Mutating a minibinder against a sorghum glutaredoxin domain

The surface this binder covers, on a glutaredoxin domain-containing protein from Sorghum bicolor, consists mainly of two helical stretches and their adjoining loops. One stretch presents serines, methionine, valine and leucine. The other presents threonine, serine, methionine, alanine, histidine and leucine.

The target's sequence: MDRMAKLASERAVVVFTASNCSMGDVVASLLNSLGVNAAVHDLDRDPRGQEMERELASRLGAGAGGRGSPAVPAVFVGGHLVGGTSRVMALHLAGELVPMLKSAGALWL

The starting binder, 81 residues long: SDEKKEELYKELLKLKAELKKIKKDLKLTERQQRFLDLIIDFVDKAIESIENGGDPDLDEIERTIIFVNDMIHELKEESKN

Structure prediction before any mutation:
Amino acid sequence: MDRMAKLASERAVVVFTASNCSMGDVVASLLNSLGVNAAVHDLDRDPRGQEMERELASRLGAGAGGRGSPAVPAVFVGGHLVGGTSRVMALHLAGELVPMLKSAGALWL
Amino acid sequence: SDEKKEELYKELLKLKAELKKIKKDLKLTERQQRFLDLIIDFVDKAIESIENGGDPDLDEIERTIIFVNDMIHELKEESKN
């Protein structure tokens, strides 16, 4: 099992980020304000972080059809990649984030 | 460059003013209010990074501005129901 898939599956919400990633802080603040304490993994501090960063860039860039999107932050809910900061914020605004979190067992209320 | 930094600073101030006007003028749900407050705080932190005389990552600030403009668009679309 690859390391990213293992880490993303160990908690209901997992955020892959980096030191000095201000967009990761936005996501963490949103989740905290909703009562979710996500597991946060700094890729720049992980010995396998470059591998995971390349995998994330491929998955997120391929989904966008372009390049230039940063690989982090990347948010996993229930072991599934949801997306980066913009996607998570858009889901929250649309009222879709909280139901997703509840379905994964990350949020009771 | 100092010229790019000043340009980004002026853009951040413009965005902050727009965000505060949205907060004042629109009737927002609690979810929308939480969204807006996070964005305002994020813009404030970018402004502080320039004002504190540090050496901020200007590429990250530029990405912040793009992100904030996108979030303003999303909020305005959502407020139309």
């Amino acid at each position: 099992m690859d390391r990213m898939a293992k880490l993303a599956s160990e908690r209901a919400v997992v955020v892959f980020t980096a030191s000095n990633c201000s967009m990761g802080d936005v996501v963490a603040s949103l989740l905290n304000s909703l009562g979710v304490n996500a597991a946060v993994h700094d890729l720049d501090r992980d010995p396998r972080g470059q591998e995971m960063e390349r995998e994330l860039a491929s998955r997120l860039g391929a989904g966008a059809g372009g390049r230039g999107s940063p690989a982090v932050p990347a948010v996993f809910v229930g072991g599934h990649l949801v997306g980066g900061t913009s996607r998570v914020m858009a889901l929250h605004l649309a009222g879709e984030l909280v139901p997703m979190l509840k379905s994964a067992g990350a949020l009771w209320l | 460059s100092d010229e790019k930094k000043e340009e980004l600073y002026k853009e951040l101030l413009k965005l902050k003013a727009e965000l505060k006007k949205i907060k004042k003028d629109l009737k927002l749900t609690e979810r929308q209010q939480r969204f807006l407050d996070l964005i305002i705080d994020f813009v404030d932190k970018a402004i502080e990074s320039i004002e504190n005389g540090g050496d901020p990552d200007l590429d990250e600030i530029e990405r912040t501005i793009i992100f904030v403009n996108d979030m303003i668009h999303e909020l305005k679309e959502e407020s139309k129901n």

The structures here are computed, so every effect on binding is a prediction rather than a measurement.

The binder faces the target with its second and third helices, spanning a patch from the target's Ser22 and Met23 to its His92 and Leu93. Each candidate makes one mutation in the running best, which at first is the starting design.

Candidate 1. The Lys45→Arg variant is predicted to bind the target less tightly than the running best. Lys45, on the binder's second helix, has no persistent contact with the target. Arginine keeps the positive charge and reaches a little farther, but only grazes the target's Asp25, Val26 and Ser29. These faint contacts don't explain the decline, and lysine stays.

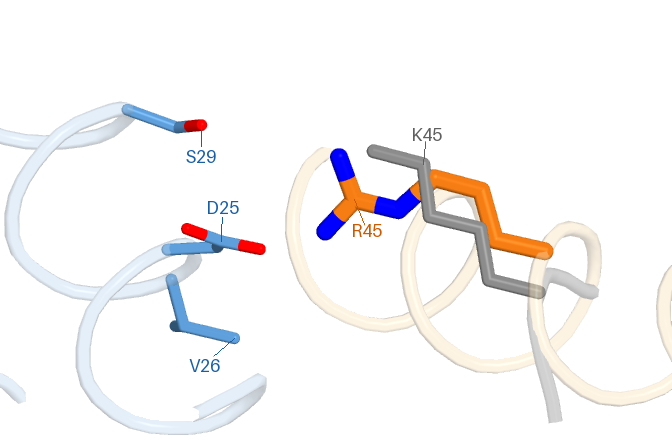
Lys45→Arg beside the target's Asp25, Val26 and Ser29, with the old side chain in gray, the new one in orange and target residues in blue. The close-ups each come from a single predicted structure, whose polar contacts are dashed; a bond that most other predictions lack is treated as absent in the text.

Candidate 2. Next to the running best, the Leu75→Ile variant binds far worse in the prediction. Leu75, on the third helix, just brushes the target's Leu93, and with isoleucine the model finds no reliable placement for the binder. Isoleucine branches closer to the backbone, which might disturb local packing, but so light a contact says little about so large an effect. The mutation is dropped.

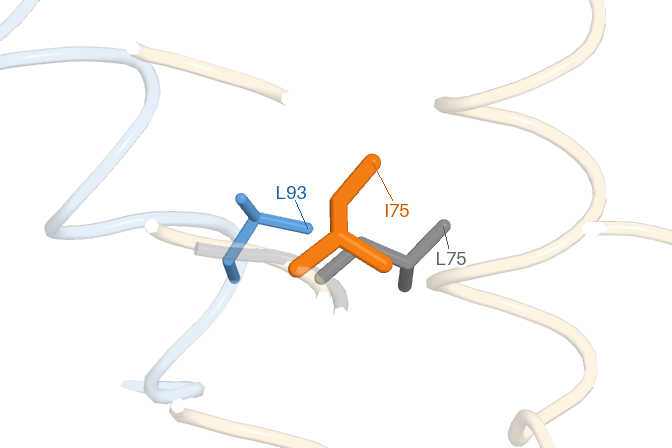
Leu75→Ile, shown with the target's Leu93.

Candidate 3. The binder with Glu78→Val is expected to bind much less avidly than the running best. Glu78, farther along the third helix, rests against the target's Leu93, whereas the valine variant has no dependable bound structure. Valine may look like the natural partner for a leucine, but it is shorter than glutamate and less comfortable in a helix, and either could matter. Glutamate remains.

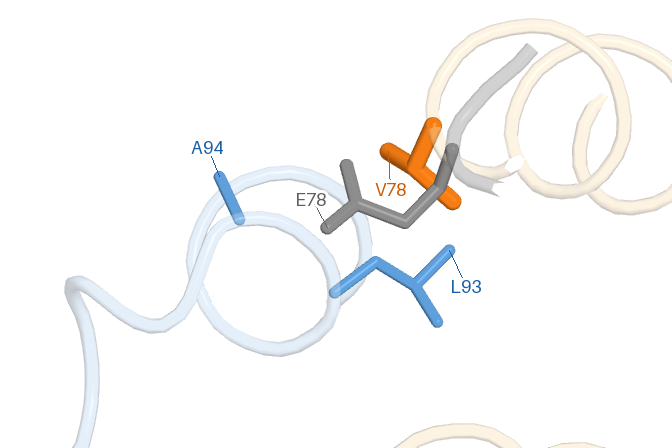
Glu78→Val near the target's Leu93 and Ala94.

Candidate 4. The Leu75→Tyr variant should, by prediction, bind far less tightly than the running best. A large aromatic ring replaces the leucine that skims the target's Leu93, and the complex can no longer be modeled with confidence. Two quite different replacements have now fared badly, suggesting that this version of the binder is sensitive to shape at position 75. Leucine is kept.

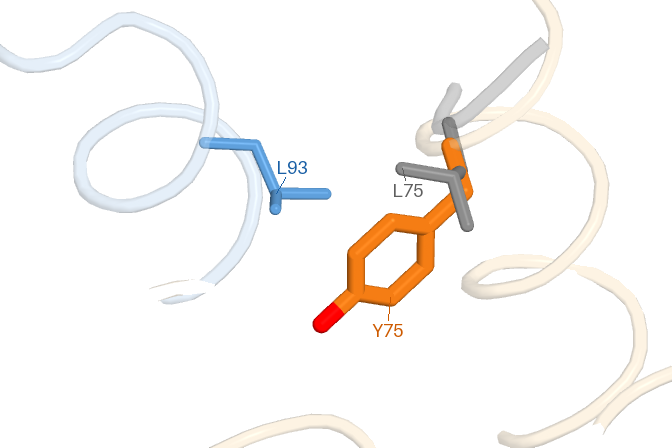
Leu75→Tyr, shown with the target's Leu93.

Candidate 5. Compared with the running best, Glu60→Asp gives worse predicted binding. Glu60, on the third helix, hydrogen-bonds to both the side chain and the backbone of the target's Ser22. Aspartate keeps both bonds and nestles against that serine, while the binder's Asp57 gains a hydrogen bond to the target's Asn20. However, the binder's Ile39 loses the target's Met89, and its Met71 loses Ser86. The shorter acid may pull this end closer at the expense of packing elsewhere, so glutamate stays.

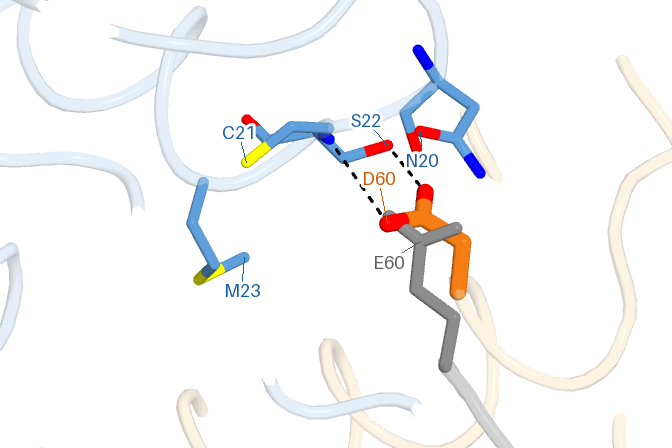
Glu60→Asp beside the target's Asn20, Cys21, Ser22 and Met23.

Candidate 6. The binder with Phe35→Leu is predicted to bind much less avidly than the running best. From the second helix, Phe35 lies against the target's Met89, His92 and Leu93. With leucine, no convincing binding arrangement emerges. Both side chains are hydrophobic, so the likely difference is the ring's broad face, which can cover several residues at once. Phenylalanine is retained.

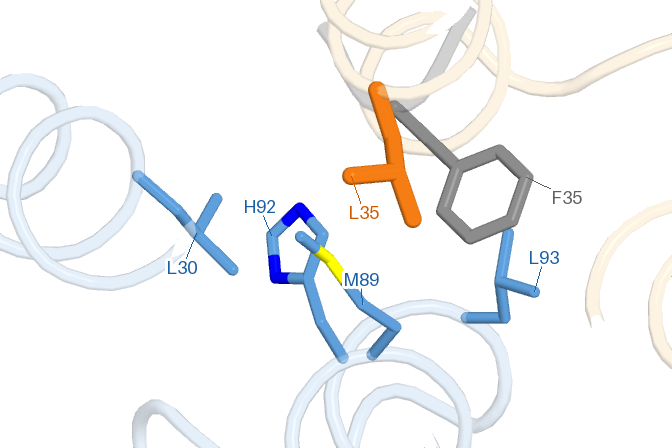
Phe35→Leu among the target's Leu30, Met89, His92 and Leu93.

Candidate 7. The Phe67→Met variant is expected to bind far less tightly than the running best. Phe67, on the third helix, touches the target's Met23, Thr85, Ser86 and Met89. Methionine keeps only Thr85, and the binder's Met71 also slips off Ser86. A flexible, unbranched chain may settle poorly into this site, and the mutation is discarded.

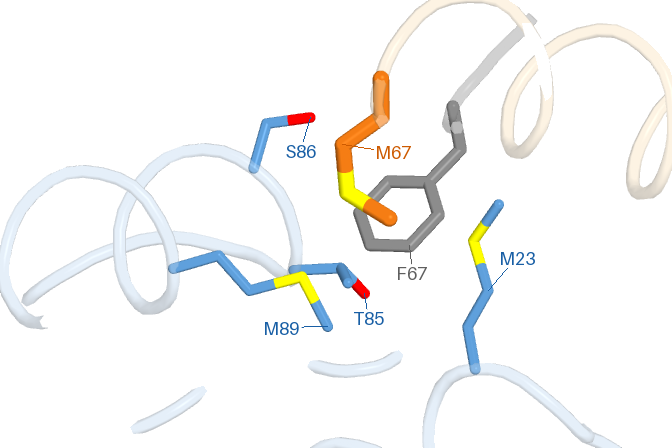
Phe67→Met with the target's Met23, Thr85, Ser86 and Met89.

Candidate 8. Against the running best, the Glu74→Tyr variant is computed to bind worse. Glu74, on the third helix, makes only glancing contact with the target's Leu93. Tyrosine settles on the target's Ala90, but the binder's Ile39 loses its contact with Met89. Making room for the ring perhaps shifts the neighboring packing, so glutamate stays.

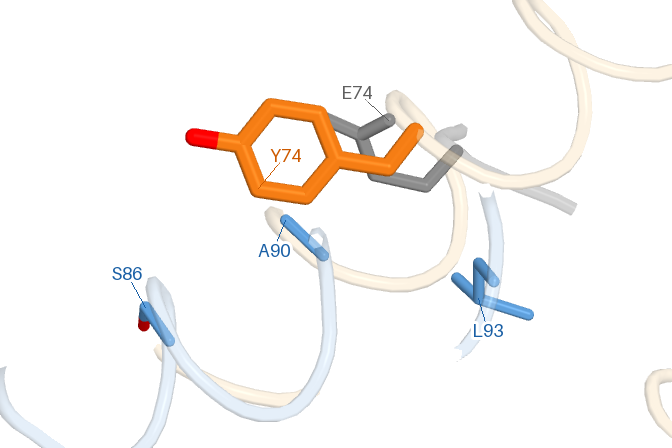
Glu74→Tyr near the target's Ser86, Ala90 and Leu93.

Candidate 9. The binder with Phe42→Tyr has much lower predicted avidity than the running best. Phe42, on the second helix, sits against the target's Ser22, Met23 and Val26. Tyrosine adds just a hydroxyl, yet leaves the binder's placement uncertain. That group may be crowded, or buried without a hydrogen-bonding partner. The plain ring is kept.

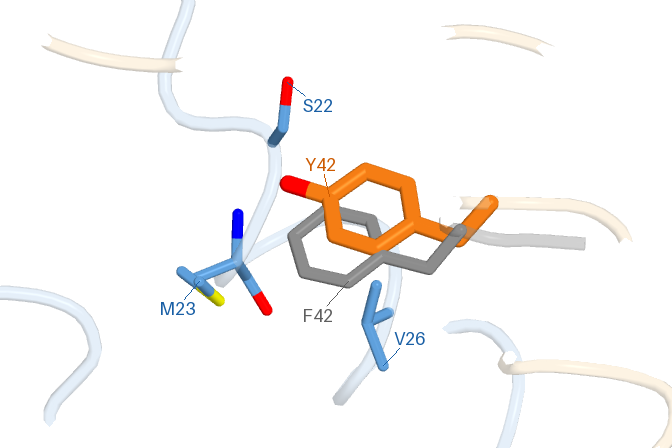
Phe42→Tyr beside the target's Ser22, Met23 and Val26.

Candidate 10. The Arg34→Ile variant is predicted to bind more tightly than the running best. Arg34, on the second helix, hydrogen-bonds to the backbone of the target's Ser33. Isoleucine gives up that bond and leans on the target's His92 instead, while the binder's Phe67 loses touch with Met89. A compact nonpolar group against the histidine ring seems worth more than a bond from a long, mobile arginine. This candidate becomes the running best.

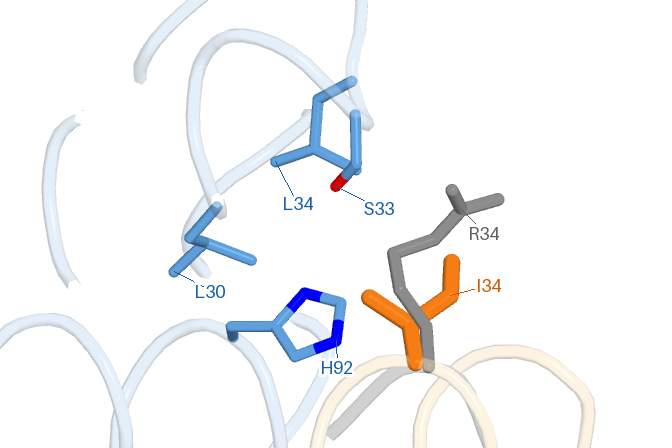
Arg34→Ile with the target's Leu30, Ser33, Leu34 and His92.

Candidate 11. Next to the new running best, the Arg31→Ile variant is expected to bind far worse. Arg31, a turn from position 34, hydrogen-bonds to the backbone of the target's His92 and Leu93 and lies against His92 and Gly95. Its own backbone also bonds to His92. With isoleucine, the model cannot dock the binder reliably. Arginine probably caps the exposed carbonyls at the end of this target helix, which a hydrocarbon side chain cannot do. Arg31 stays.

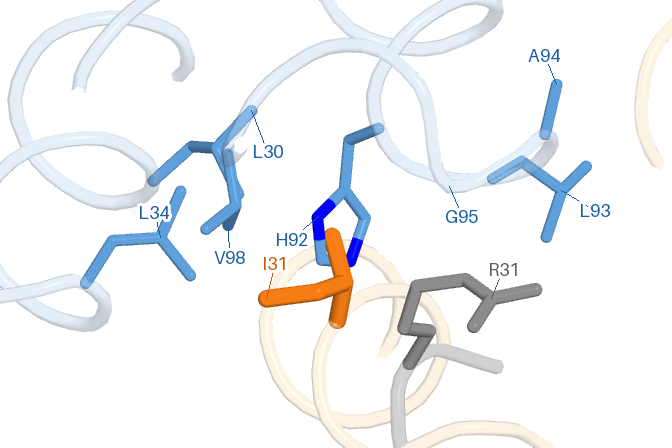
Arg31→Ile, with the variant laid onto the earlier design's pose, near the target's His92, Leu93, Ala94 and Gly95.

Candidate 12. The binder with Met71→Thr is predicted to bind much less avidly than the running best. Met71 reaches from the third helix to the target's Met89, while the threonine variant yields no trustworthy complex. Short, polar and a weaker helix former, threonine is probably unable to replace that methionine-to-methionine packing. It is not adopted.

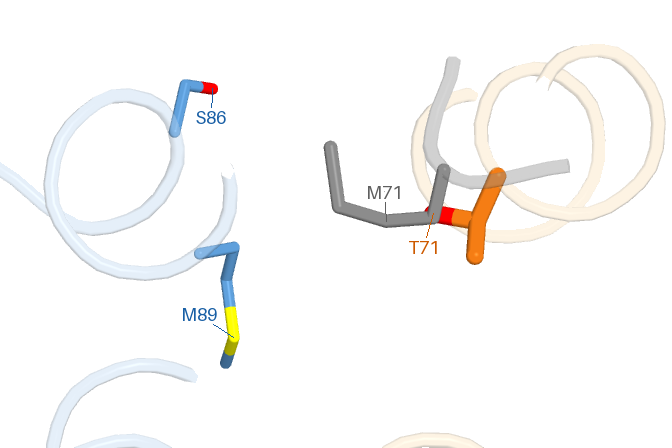
Met71→Thr near the target's Ser86 and Met89.

Candidate 13. The Phe67→Leu variant is expected to bind more tightly than the running best. Phe67 now touches the target's Met23, Thr85 and Ser86, and leucine keeps only Ser86. The binder's Glu60, though, comes to rest on Ser22 and Met23 and adds a hydrogen bond to the Met23 backbone. Elsewhere, the binder's Arg31 loses its bond to Leu93, Phe35 leaves His92, and Ile39 leaves Met89. Compact, branched leucine may let the binder settle toward Met23 in a way methionine does not, although methionine was tried before Ile34 was present. Leu67 is carried forward.

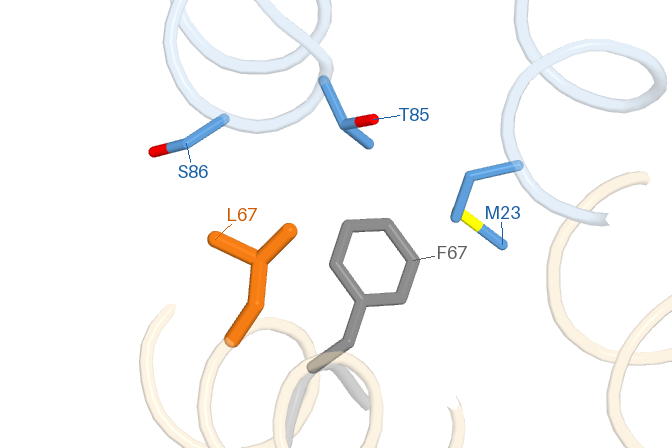
Phe67→Leu with the target's Met23, Thr85 and Ser86.

Candidate 14. Relative to the running best, Leu75→Ile gives better predicted binding. Neither side chain holds a lasting contact with the target, so the contacts don't account for the gain. The same mutation fared far worse in candidate 2, before Ile34 and Leu67 arrived, so its effect evidently depends on the rest of the binder. Ile75 joins the running best.

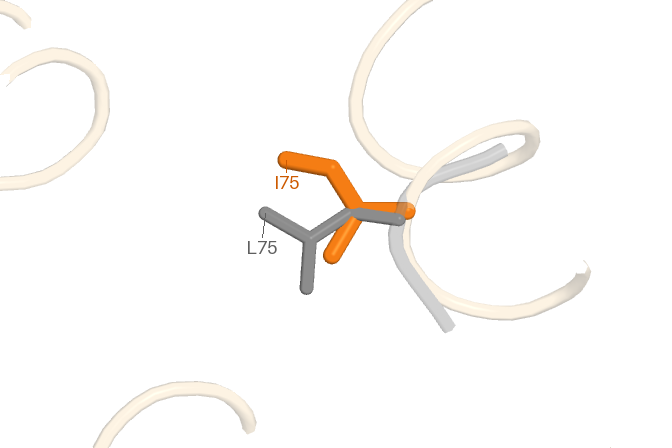
Leu75→Ile, with no target residue close enough to be drawn.

Candidate 15. The binder with Lys5→Arg is predicted to bind about as avidly as the running best. Position 5 is on the first helix, and neither residue there engages the target consistently. A neutral result is reasonable for a swap that preserves charge outside the interface. Lysine stays.

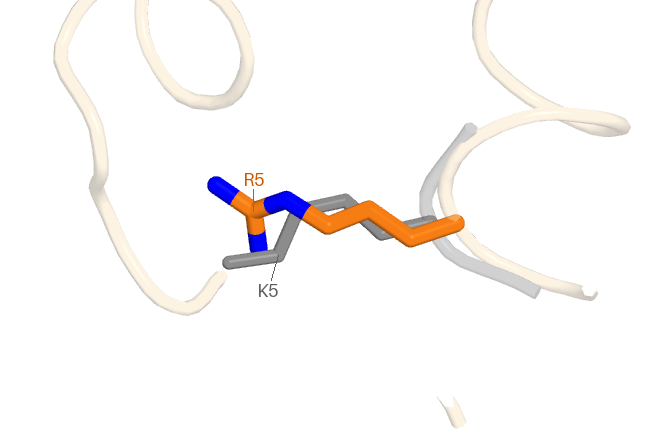
Lys5→Arg, with no target residue near enough to appear.

Candidate 16. The Leu67→Asn variant is expected to bind far less tightly than the running best. Asparagine replaces leucine's packing against the target's Ser86 with a hydrogen bond to it. The binder's Arg31 regains its bond to the Leu93 backbone, but Met71 loses the target's Ala90. The new bonds may not repay the cost of stripping water from an amide and losing nonpolar contact. Leucine remains.

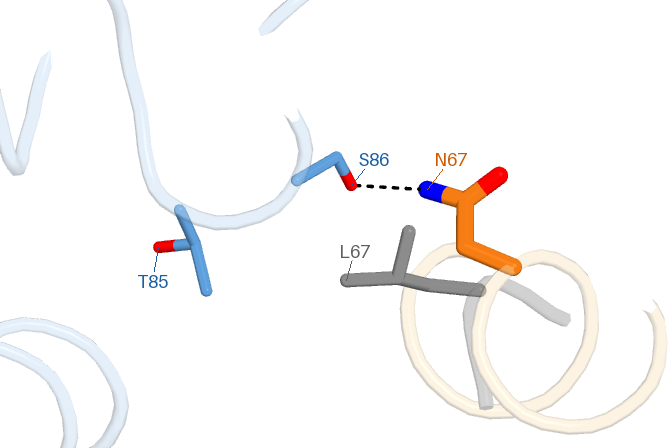
Leu67→Asn beside the target's Thr85 and Ser86.

The best design overall is candidate 14, carrying Arg34→Ile, Phe67→Leu and Leu75→Ile. Its interface is modeled with confidence, and it is predicted to bind far better than the starting design.

Its sequence: SDEKKEELYKELLKLKAELKKIKKDLKLTERQQIFLDLIIDFVDKAIESIENGGDPDLDEIERTIILVNDMIHEIKEESKN

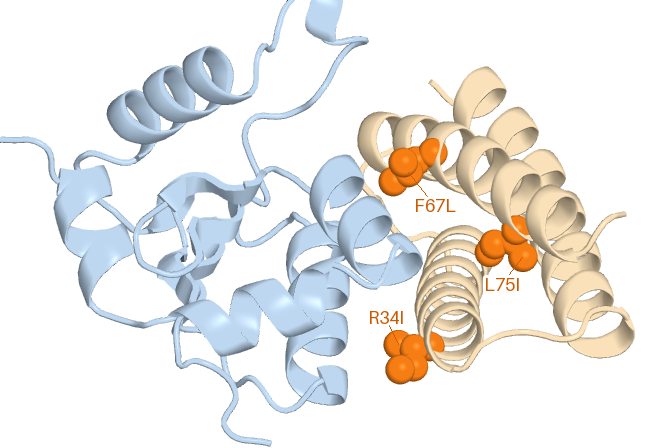
The whole final complex, with the target in pale blue, the binder in pale orange and the side chains that differ from the start as orange spheres.

For this target, the predictions favor a nonpolar middle with hydrogen bonds at both ends. At one end, the binder's Arg31 bonds to the backbone of the target's His92, with Ile34 against the histidine. At the other, the binder's Glu60, preferred over the shorter aspartate, bonds to the target's Ser22 and Met23. Nearby, the binder's Arg63 and Thr64 touch the target's Pro70 and Met23, respectively, though neither was mutated.

In between, the models favor phenylalanine at binder position 35, over the target's Met89 and Leu93, and at 42, over Ser22, Met23 and Val26. They prefer leucine at 67, against Ser86, and a long nonpolar methionine at 71, across Met89, Ala90 and Leu93. The binder's Leu38, also untested, covers the target's Ser29 and Leu30.

The predictions disfavor isoleucine at binder position 31, shrinking 35 or 71, adding a hydroxyl at 42, and methionine or asparagine at 67. At the margins, they also count against arginine at 45, tyrosine at 74 or 75, and valine at 78. Isoleucine at 75 is favored only once Ile34 and Leu67 are in place, so a rejected mutation can deserve another try after the binder has changed.